Target, a DUF5776 domain-containing protein from Bacillales: PRKVKTLVQCDLYNSVDFTEKHKTGGTYPPGTIFTISGMGKTKGGTPRLKTKSGYYLTANTKFVKKI

Starting antibody Fv: VH: EVQLLESGPGLVKPSQTLSLTCTVSGGSISSGDYEWSWIRQHPGKGLEWIGYIDSSGRAKYNPSLKSRVAMSVDTSKNQFSLTLSSVTAADTAVYYCARFDLDDYYFDIWGQGTLVTVSS VL: DIQMTQSPSSLSASVGDRVTIACRASQSIALALNWYQQKPGKAPKLLIYAADTLYSGVPSRFSGSGSGTDFTLTISSVRPEDFATYFCQQKTGNRWTFGQGTKVDIK

In silico complex, binder last:
């Protein structure tokens, strides 16, 4: 996936772990487009998208879609 | 199977501090996939979110309760806790602990709930 | 803050009826809406998330629809075990809010 579009409000994180500790404070409305540079996974196996800026975004297709 | 169980006194006098603990079994509280919440339900009414905490101790609270609420986590005991200070009769409710899924964004596991009555 | 308003507050239905419950958000939440079922004396259970996605193990007679501000939970043919209170729930930012609930009674 080269680019994705958010379907809901999404946050960016400085880790694959989306806990409060790792929030960057960046909040992005539905319709925001991110360029994806890679993927990561939590220890529990949950995939995450790595954006071009190096921050992590949800990979859940209920909340983002490929464009 | 992960289970959550609330514990604490069922009766608290006005102006005192309500203290509750949620024990997590069958899974670890130390997770990058989950956060841990307290939610209460007043008699015959709907649900009110109180706050959440992650395993590092970072918490956020409902603004309506923020001045009276504190939450904490004890990873060695696999527990997280709630204190609510200066209680009144309006704080009488069933208190639930619940697990919030950080991928699908829902509460998937709830404790059975514990009734706390604030009365003289 | 985003307020969630459910209608009706209660309804009566016979086994086999189609039941529809509405949930309205005070501002758009896109598809970030969940539905829970609560039986007396029990904790809520998740039914639907992301507006229309059934949680694992939930019977197919339950369905959800909507986006933006207007959402609907439907039970296509009510069964005796479905008489309960239903709550919608949203999360935007660091805030969770629940609807006030809809009680579905037999008859």
């Amino acid at each position: 996936p080269r680019k994705v579009k958010t379907l809901v409000q999404c946050d960016l994180y400085n880790s694959v772990d989306f806990t409060e500790k790792h929030k960057t404070g960046g909040t992005y409305p539905p319709g925001t487009i991110f360029t994806i540079s890679g993927m990561g996974k939590t220890k529990g196996g949950t995939p995450r998208l790595k954006t071009k800026s190096g921050y992590y975004l949800t990979a859940n297709t209920k909340f983002v879609k490929k464009i | 199977e992960v289970q959550l169980l609330e514990s604490g006194p069922g009766l608290v006098k006005p102006s005192q501090t309500l203290s509750l603990t949620c024990t997590v079994s069958g899974g670890s509280i130390s997770s990058g996939d989950y956060e841990w919440s307290w939610i209460r339900q007043h008699p015959g009414k709907g649900l009110e979110w109180i706050g959440y905490i992650d395993s590092s101790g970072r918490a956020k609270y409902n603004p309506s309760l923020k001045s009276r609420v504190a939450m904490s986590v004890d990873t060695s005991k696999n527990q997280f806790s709630l204190t609510l200070s200066s209680v009144t009769a309006a704080d009488t409710a069933v208190y639930y602990c619940a697990r919030f899924d950080l991928d699908d964004y829902y509460f998937d596991i709830w404790g059975q709930g514990t009734l706390v009555t604030v009365s003289s | 803050d985003i307020q969630m308003t459910q209608s009706p507050s209660s309804l009566s239905a016979s086994v086999g009826d189609r039941v529809t419950i509405a949930c309205r958000a005070s501002q758009s939440i896109a598809l970030a809406l969940n539905w829970y079922q609560q039986k007396p004396g029990k904790a809520p259970k998740l039914l639907i998330y992301a507006a229309d996605t059934l949680y694992s193990g939930v019977p197919s007679r339950f369905s959800g629809s909507g986006s933006g501000t207007d959402f609907t939970l439907t039970i296509s043919s009510v069964r005796p075990e479905d008489f309960a209170t239903y709550f919608c729930q949203q999360k935007t930012g660091n805030r969770w809010t629940f609807g006030q609930g809809t009680k579905v009674d037999i008859k």

Antibody residues carry HC (heavy chain) or LC (light chain), and residues without a prefix belong to the target. Numbering is sequential along each chain and follows no antibody scheme. All structures and binding effects here are model predictions, and experiments might show otherwise.

The site is mostly loops. HC CDR1 reaches F18 and the strand residues T42 and T46, while HC CDR2 gathers around the helical E20 and K21. HC CDR3 runs from F18 and T19 past R48 and N60 to F63. The LC covers a largely hydrophobic patch made of V8, P30 and F63, with K62 alongside. Each variant is built on the baseline, the best design so far, and compared with it.

It seems that HC Y105L and LC L31I, placed together in the starting design, are favorable to predicted binding. The leucine packs against F63 as the tyrosine does, so this contact needs no aromatic ring. The isoleucine keeps V8 but gives up F63. Aliphatic side chains of these shapes may fit the patch better, though neither mutation can be credited alone. Both enter the baseline.

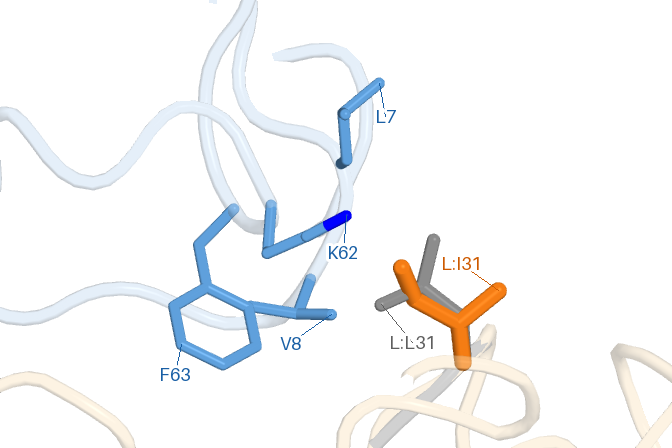
LC L31I, with the old side chain in gray, the new one in orange, and target residues L7, V8, K62 and F63 in blue. Dashes in these pictures mark polar contacts in a single prediction; some don't hold up in repeat predictions, and the text doesn't count them.

HC D104G is likely an improvement in predicted binding. The aspartate's hydrogen bond to N60 goes, and the glycine only grazes N60 and F63, but the neighboring HC D103 gains a hydrogen bond to N60. Glycine's flexible backbone may let the loop position that neighbor better. The mutation is carried forward.

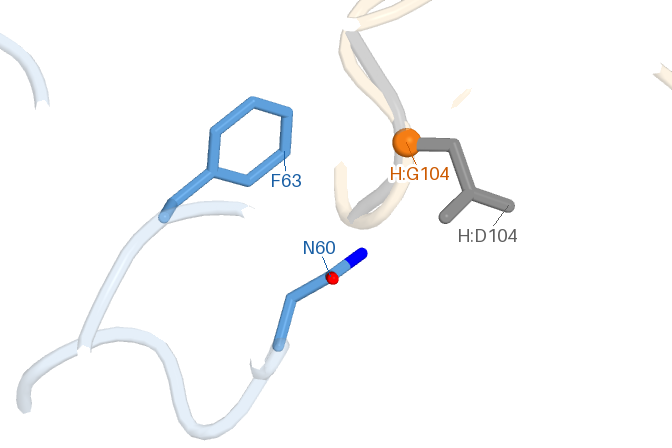
HC D104G beside target N60 and F63.

Introduced into the baseline, LC A50L produces a large predicted loss in binding. The alanine sits against K62 and F63, whereas with leucine the antibody cannot be placed reliably on the target. The space probably suits a methyl group and little more. The alanine stays.

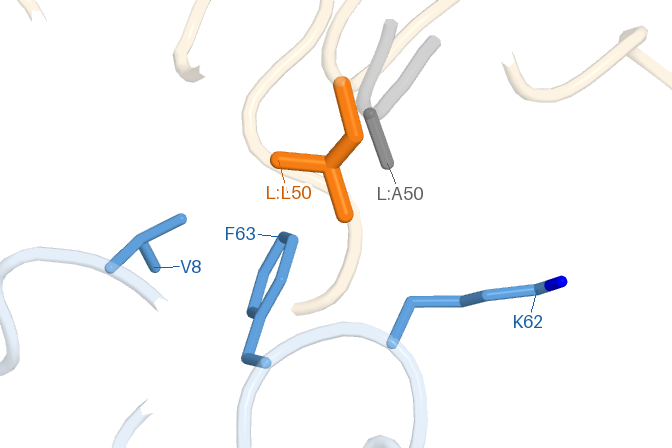
LC A50L with target V8, K62 and F63.

It seems that LC N94S is inconsequential for predicted binding. The asparagine hydrogen-bonds to K23 in the starting design but only brushes it in the current baseline, and serine does likewise. A new contact between HC S56 and K21 brings no clear benefit, and the baseline is unchanged.

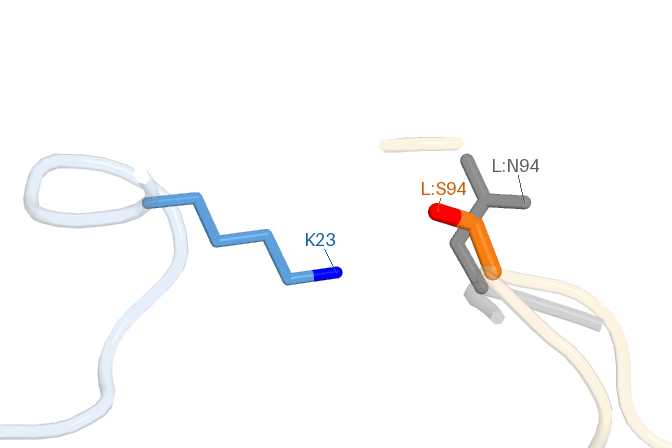
LC N94S near target K23.

HC L102R with LC A30V is likely a major setback for predicted binding. The antibody shifts on the target: HC position 102 leaves F18 and T19 for Y28, and LC position 30 leaves V8 and P30 for N14. HC D33 also loses its hydrogen bonds to T42 and T46. A long, charged side chain in place of leucine against F18 is a plausible cause, but the bulkier valine could contribute. Neither is kept.

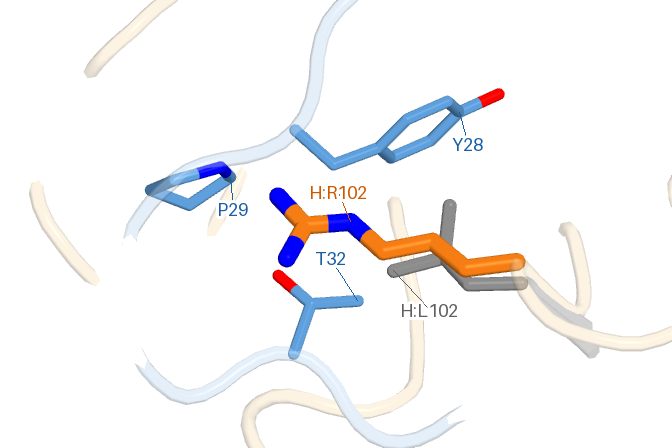
HC L102R with target Y28, P29 and T32, the old binder laid onto the new pose.

Introduced together, HC Y34H and LC G93L produce a large loss in modelled binding. Tyrosine and histidine both make only glancing contact with T19. The leucine skims Q9, as the glycine does, and also T27. These contacts do not explain the loss, which may come from altered loop shapes. The pair is dropped.

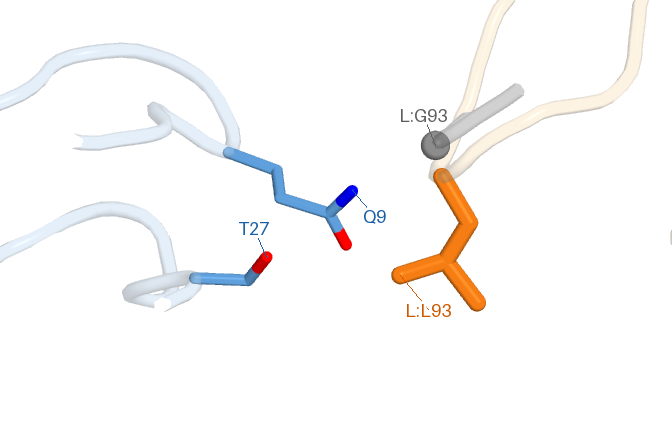
LC G93L near target Q9 and T27.

It seems that LC A50Y, placed in the baseline, is strongly unfavorable to predicted binding. As with leucine, replacing the alanine that rests on K62 and F63 leaves no dependable model of the complex. An aliphatic and an aromatic replacement fare alike, which points to size as the problem. The alanine again stays.

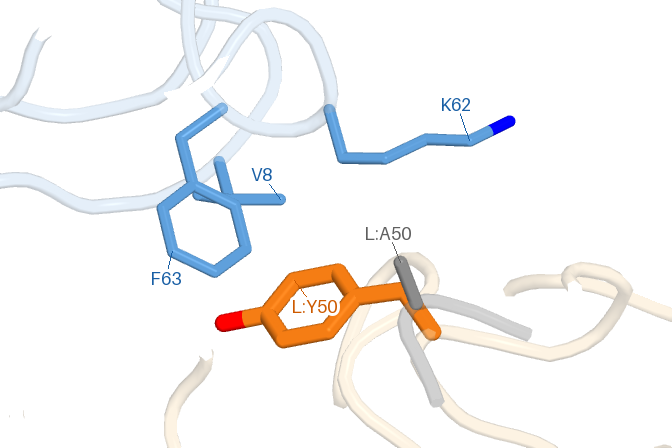
LC A50Y with target V8, K62 and F63.

LC W96S is likely an improvement, according to the predictions. Neither residue makes steady contact with the target, and the changes appear on the other chain. HC D33 gains a salt bridge to R48, HC D54 packs against E20, and HC S56 meets K21. Meanwhile HC E35 loses its contacts with T19 and the E20 backbone, and HC Y52 loses its hydrogen bond to K23. Removing a bulky ring from LC CDR3 may let the HC loops settle differently. The serine joins the baseline.

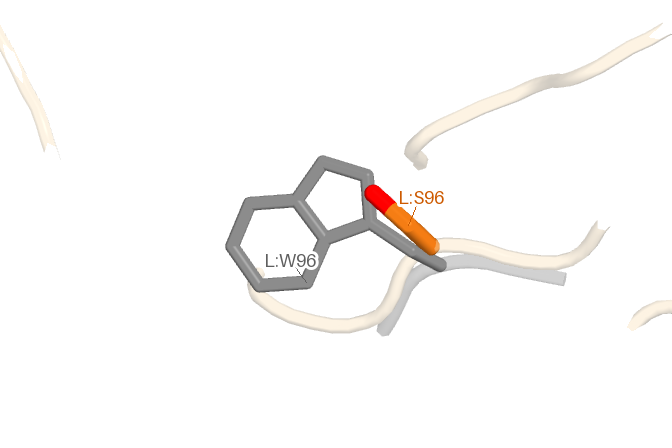
LC W96S, with no target residue close enough to be drawn.

Introduced into this baseline, LC A32L produces a predicted loss in binding. The leucine keeps V8 and reaches F63, but LC A50 loses F63, LC A30 loses P30, and the salt bridge from HC D33 to R48 breaks. The larger side chain appears to win its extra contact by displacing its neighbors, and it is not kept.

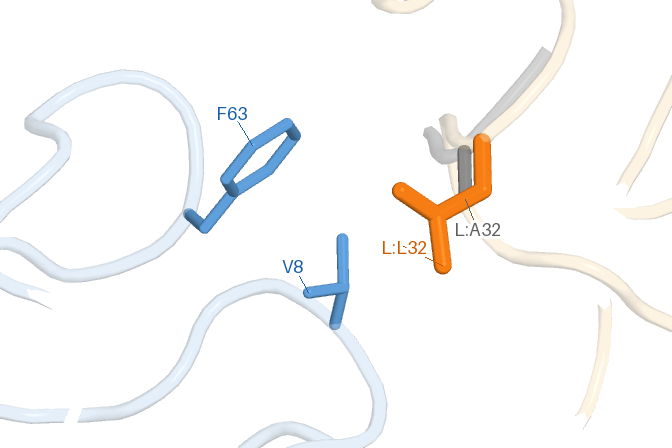
LC A32L with target V8 and F63.

It seems that HC D103G is strongly unfavorable to computed binding. In the baseline, the aspartate packs against T46 and N60 and makes a backbone hydrogen bond to N60. Glycine retains only that bond, and HC D54 also loses its packing on E20. The side chain therefore seems to matter here, even though glycine is welcome at the next position. The aspartate stays.

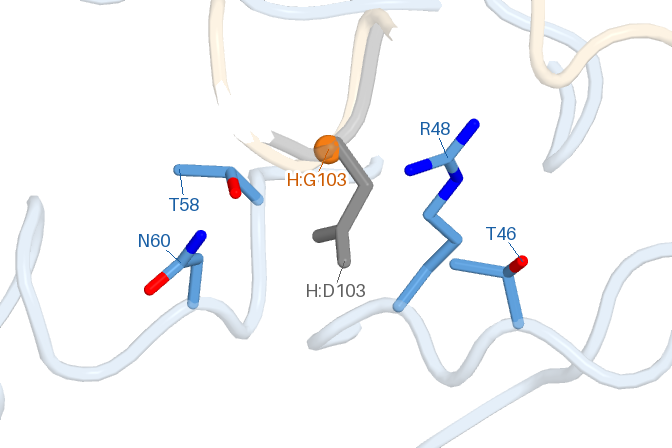
HC D103G among target T46, R48, T58 and N60.

HC G32N with HC D103Q is likely a severe setback for predicted binding. In the baseline, the glycine bonds to F18 backbone to backbone and the aspartate lies against T46 and N60. The variant has no trustworthy placement, so its contacts cannot be read. Glutamine is longer and lacks the negative charge that could suit nearby R48, but either mutation may be responsible. Both are dropped.

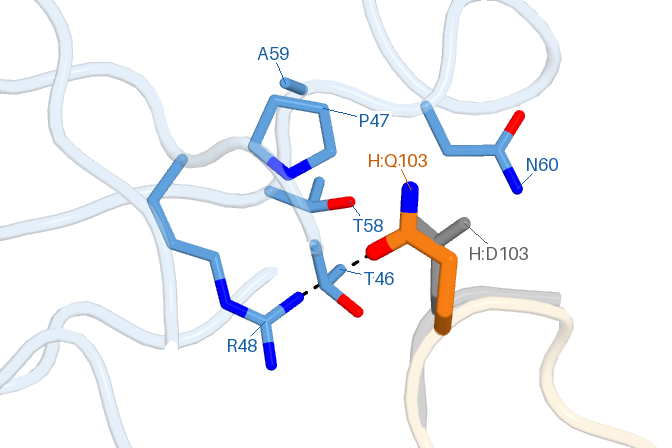
HC D103Q with target residues including T46, R48, T58 and N60.

Introduced together, HC G32K and HC D103E produce a large predicted loss in binding. The lysine trades the F18 backbone bond for packing on D17 and T19. The glutamate keeps the aspartate's contacts and adds a salt bridge to R48. However, HC D33 loses its own bridge to R48 and its packing on T42, and HC D54 no longer packs against E20. Preserving the acid is not enough in this pairing, though the lysine could be at fault. The baseline stands.

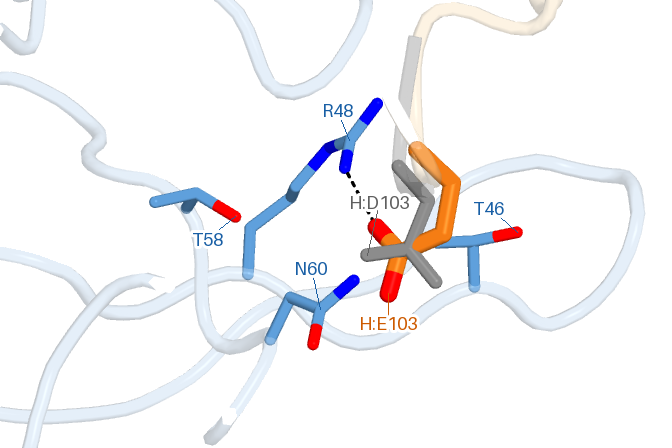
HC D103E among target T46, R48, T58 and N60.

It seems that HC R58K makes little difference to predicted binding. Arginine lies against E20 and K21, while lysine touches only E20. Both put a positive charge beside that glutamate, and the K21 contact looks dispensable. The baseline keeps arginine.

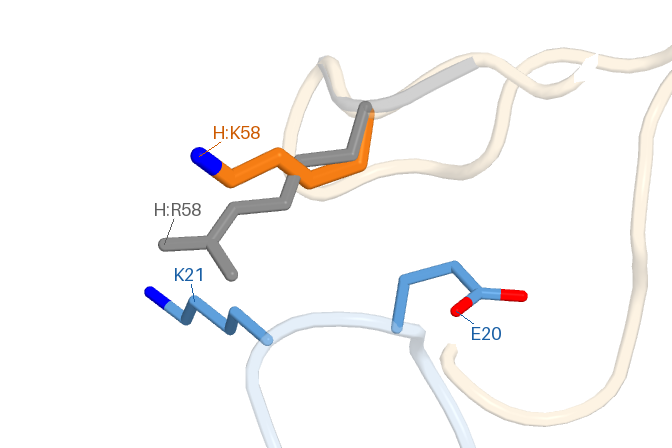
HC R58K beside target E20 and K21.

LC G93D is likely a wash for modelled binding. The aspartate turns a faint contact with Q9 into a hydrogen bond, and LC N94 regains its bond to K23, but HC D54 comes close to the like-charged E20. That repulsion, or the cost of taking polar groups out of water, may cancel the gains. The mutation is not carried forward.

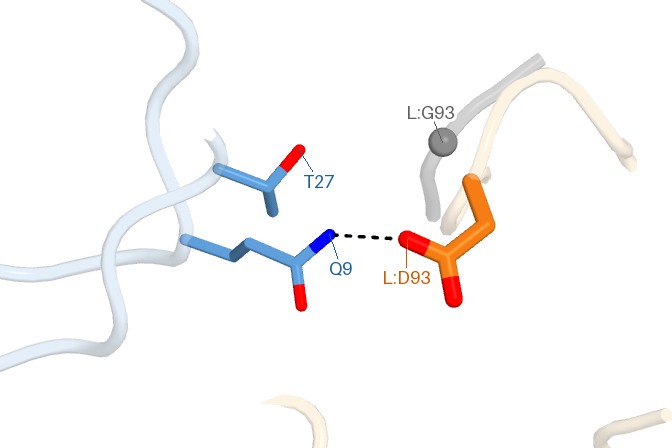
LC G93D near target Q9 and T27.

Introduced into the baseline, HC G32V produces no net change in predicted binding. Valine gives up the F18 backbone bond and packs against D17, T19 and T42. The R48 salt bridge passes from HC D33 to HC D103, while HC D33 loses its packing on T42 and HC L102 loses F18. New packing appears to balance the losses, so losing glycine does not by itself explain the earlier variants at this position. The baseline is unchanged.

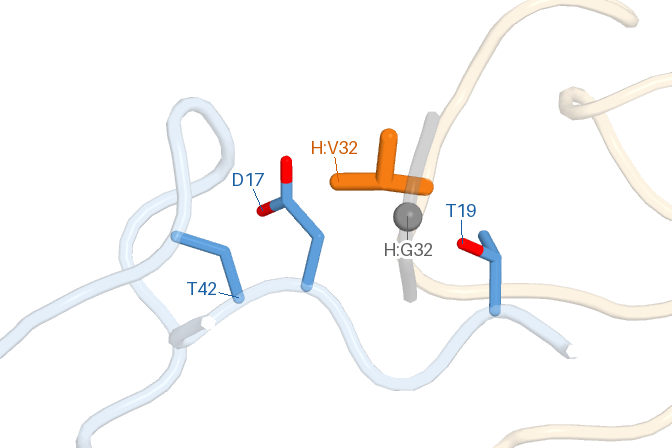
HC G32V with target D17, T19 and T42.

It seems that LC A32R and LC Y49K, placed together in the baseline, are strongly unfavorable to predicted binding. The alanine rests on V8 and the framework tyrosine just reaches K62, but the variant yields no reliable complex. Bulk against V8 and positive charge near K62 are both plausible causes, and the pair cannot separate them. Neither is kept.

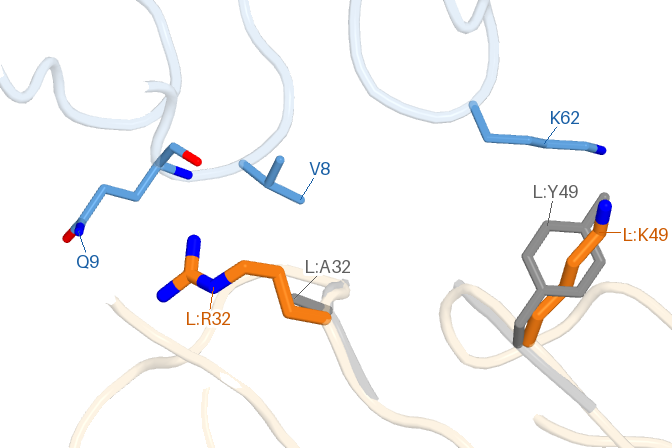
LC A32R and LC Y49K with target V8, Q9 and K62, the variant laid onto the earlier design's pose.

LC I31F is likely a major setback for computed binding. Phenylalanine keeps the isoleucine's contact with V8 and adds L7, so the contacts alone do not account for the result. A rigid ring may fit poorly where leucine and isoleucine are both accommodated. The isoleucine stays.

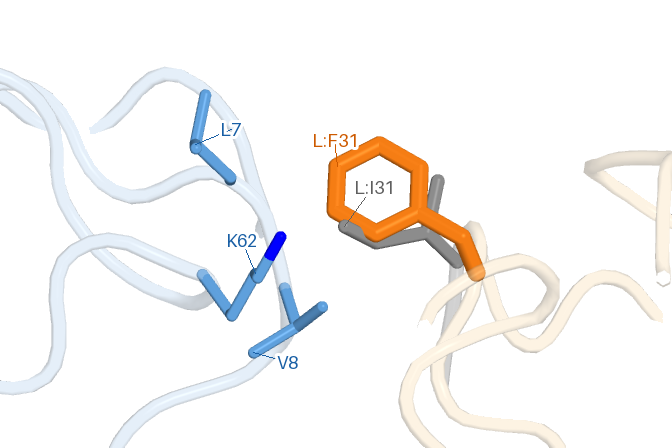
LC I31F with target L7, V8 and K62.

Introduced together, HC Y52F and HC G104S produce no net change in predicted binding. Phenylalanine loses the hydrogen bond to E20 but still packs against it, and serine grazes N60 and F63 much as glycine does. HC D103 gains a salt bridge to R48, while HC D54 loses its packing on E20. Both mutations may be tolerated, or their effects may cancel. Neither is adopted.

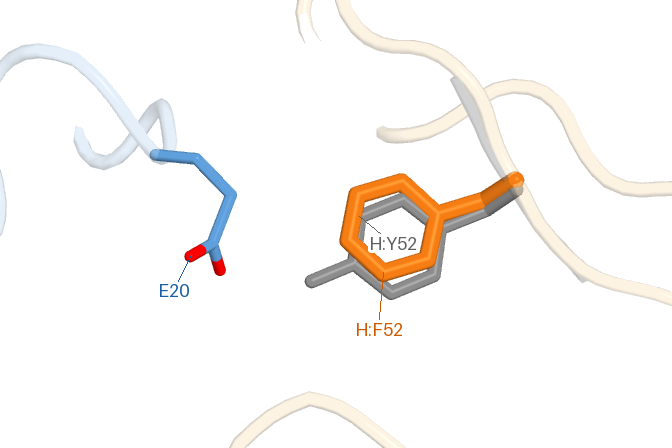
HC Y52F beside target E20.

The best design carries HC D104G, HC Y105L, LC L31I and LC W96S. Its interface is modelled with confidence, and it is predicted to bind far better than the starting design.

Final antibody Fv: VH: EVQLLESGPGLVKPSQTLSLTCTVSGGSISSGDYEWSWIRQHPGKGLEWIGYIDSSGRAKYNPSLKSRVAMSVDTSKNQFSLTLSSVTAADTAVYYCARFDLDGLYFDIWGQGTLVTVSS VL: DIQMTQSPSSLSASVGDRVTIACRASQSIAIALNWYQQKPGKAPKLLIYAADTLYSGVPSRFSGSGSGTDFTLTISSVRPEDFATYFCQQKTGNRSTFGQGTKVDIK

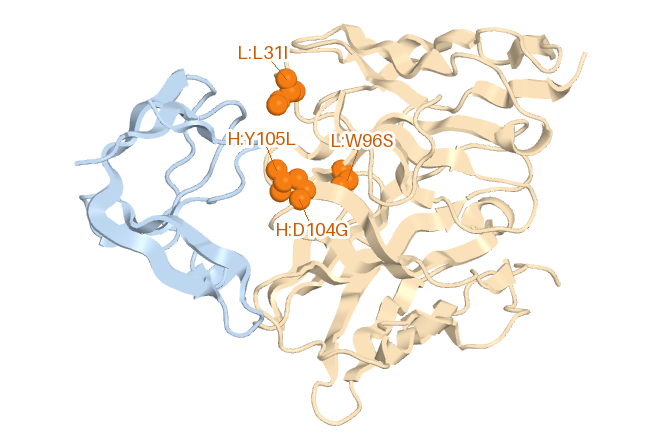
The whole final complex, with the target in pale blue, the antibody in pale orange, and side chains that differ from the start as orange spheres.

On the polar side of this target, the predictions favor aspartates at HC 33, against T42, T46 and R48, and at HC 103, against T46 and N60. Every variant replacing HC D103 fares far worse, though only glycine is tested alone. HC 104 does better as glycine than as aspartate, and HC L102 gives F18 a hydrophobic partner. HC CDR2 covers E20 and K21 and appears to accept conservative changes, with an aromatic ring at HC 52 and a basic side chain at HC 58. HC 32 can be glycine or valine.

Over V8, P30 and F63, the predictions favor compact aliphatic side chains: alanine at LC 30, LC 32 and LC 50, isoleucine at LC 31, and leucine at HC 105. Away from direct contact, they prefer serine to tryptophan at LC 96. They disfavor extra bulk at LC 31, LC 32 and LC 50, even where it adds a contact. On the weaker evidence of paired mutations, they also disfavor new positive charges at HC 32, HC 102, LC 32 and LC 49.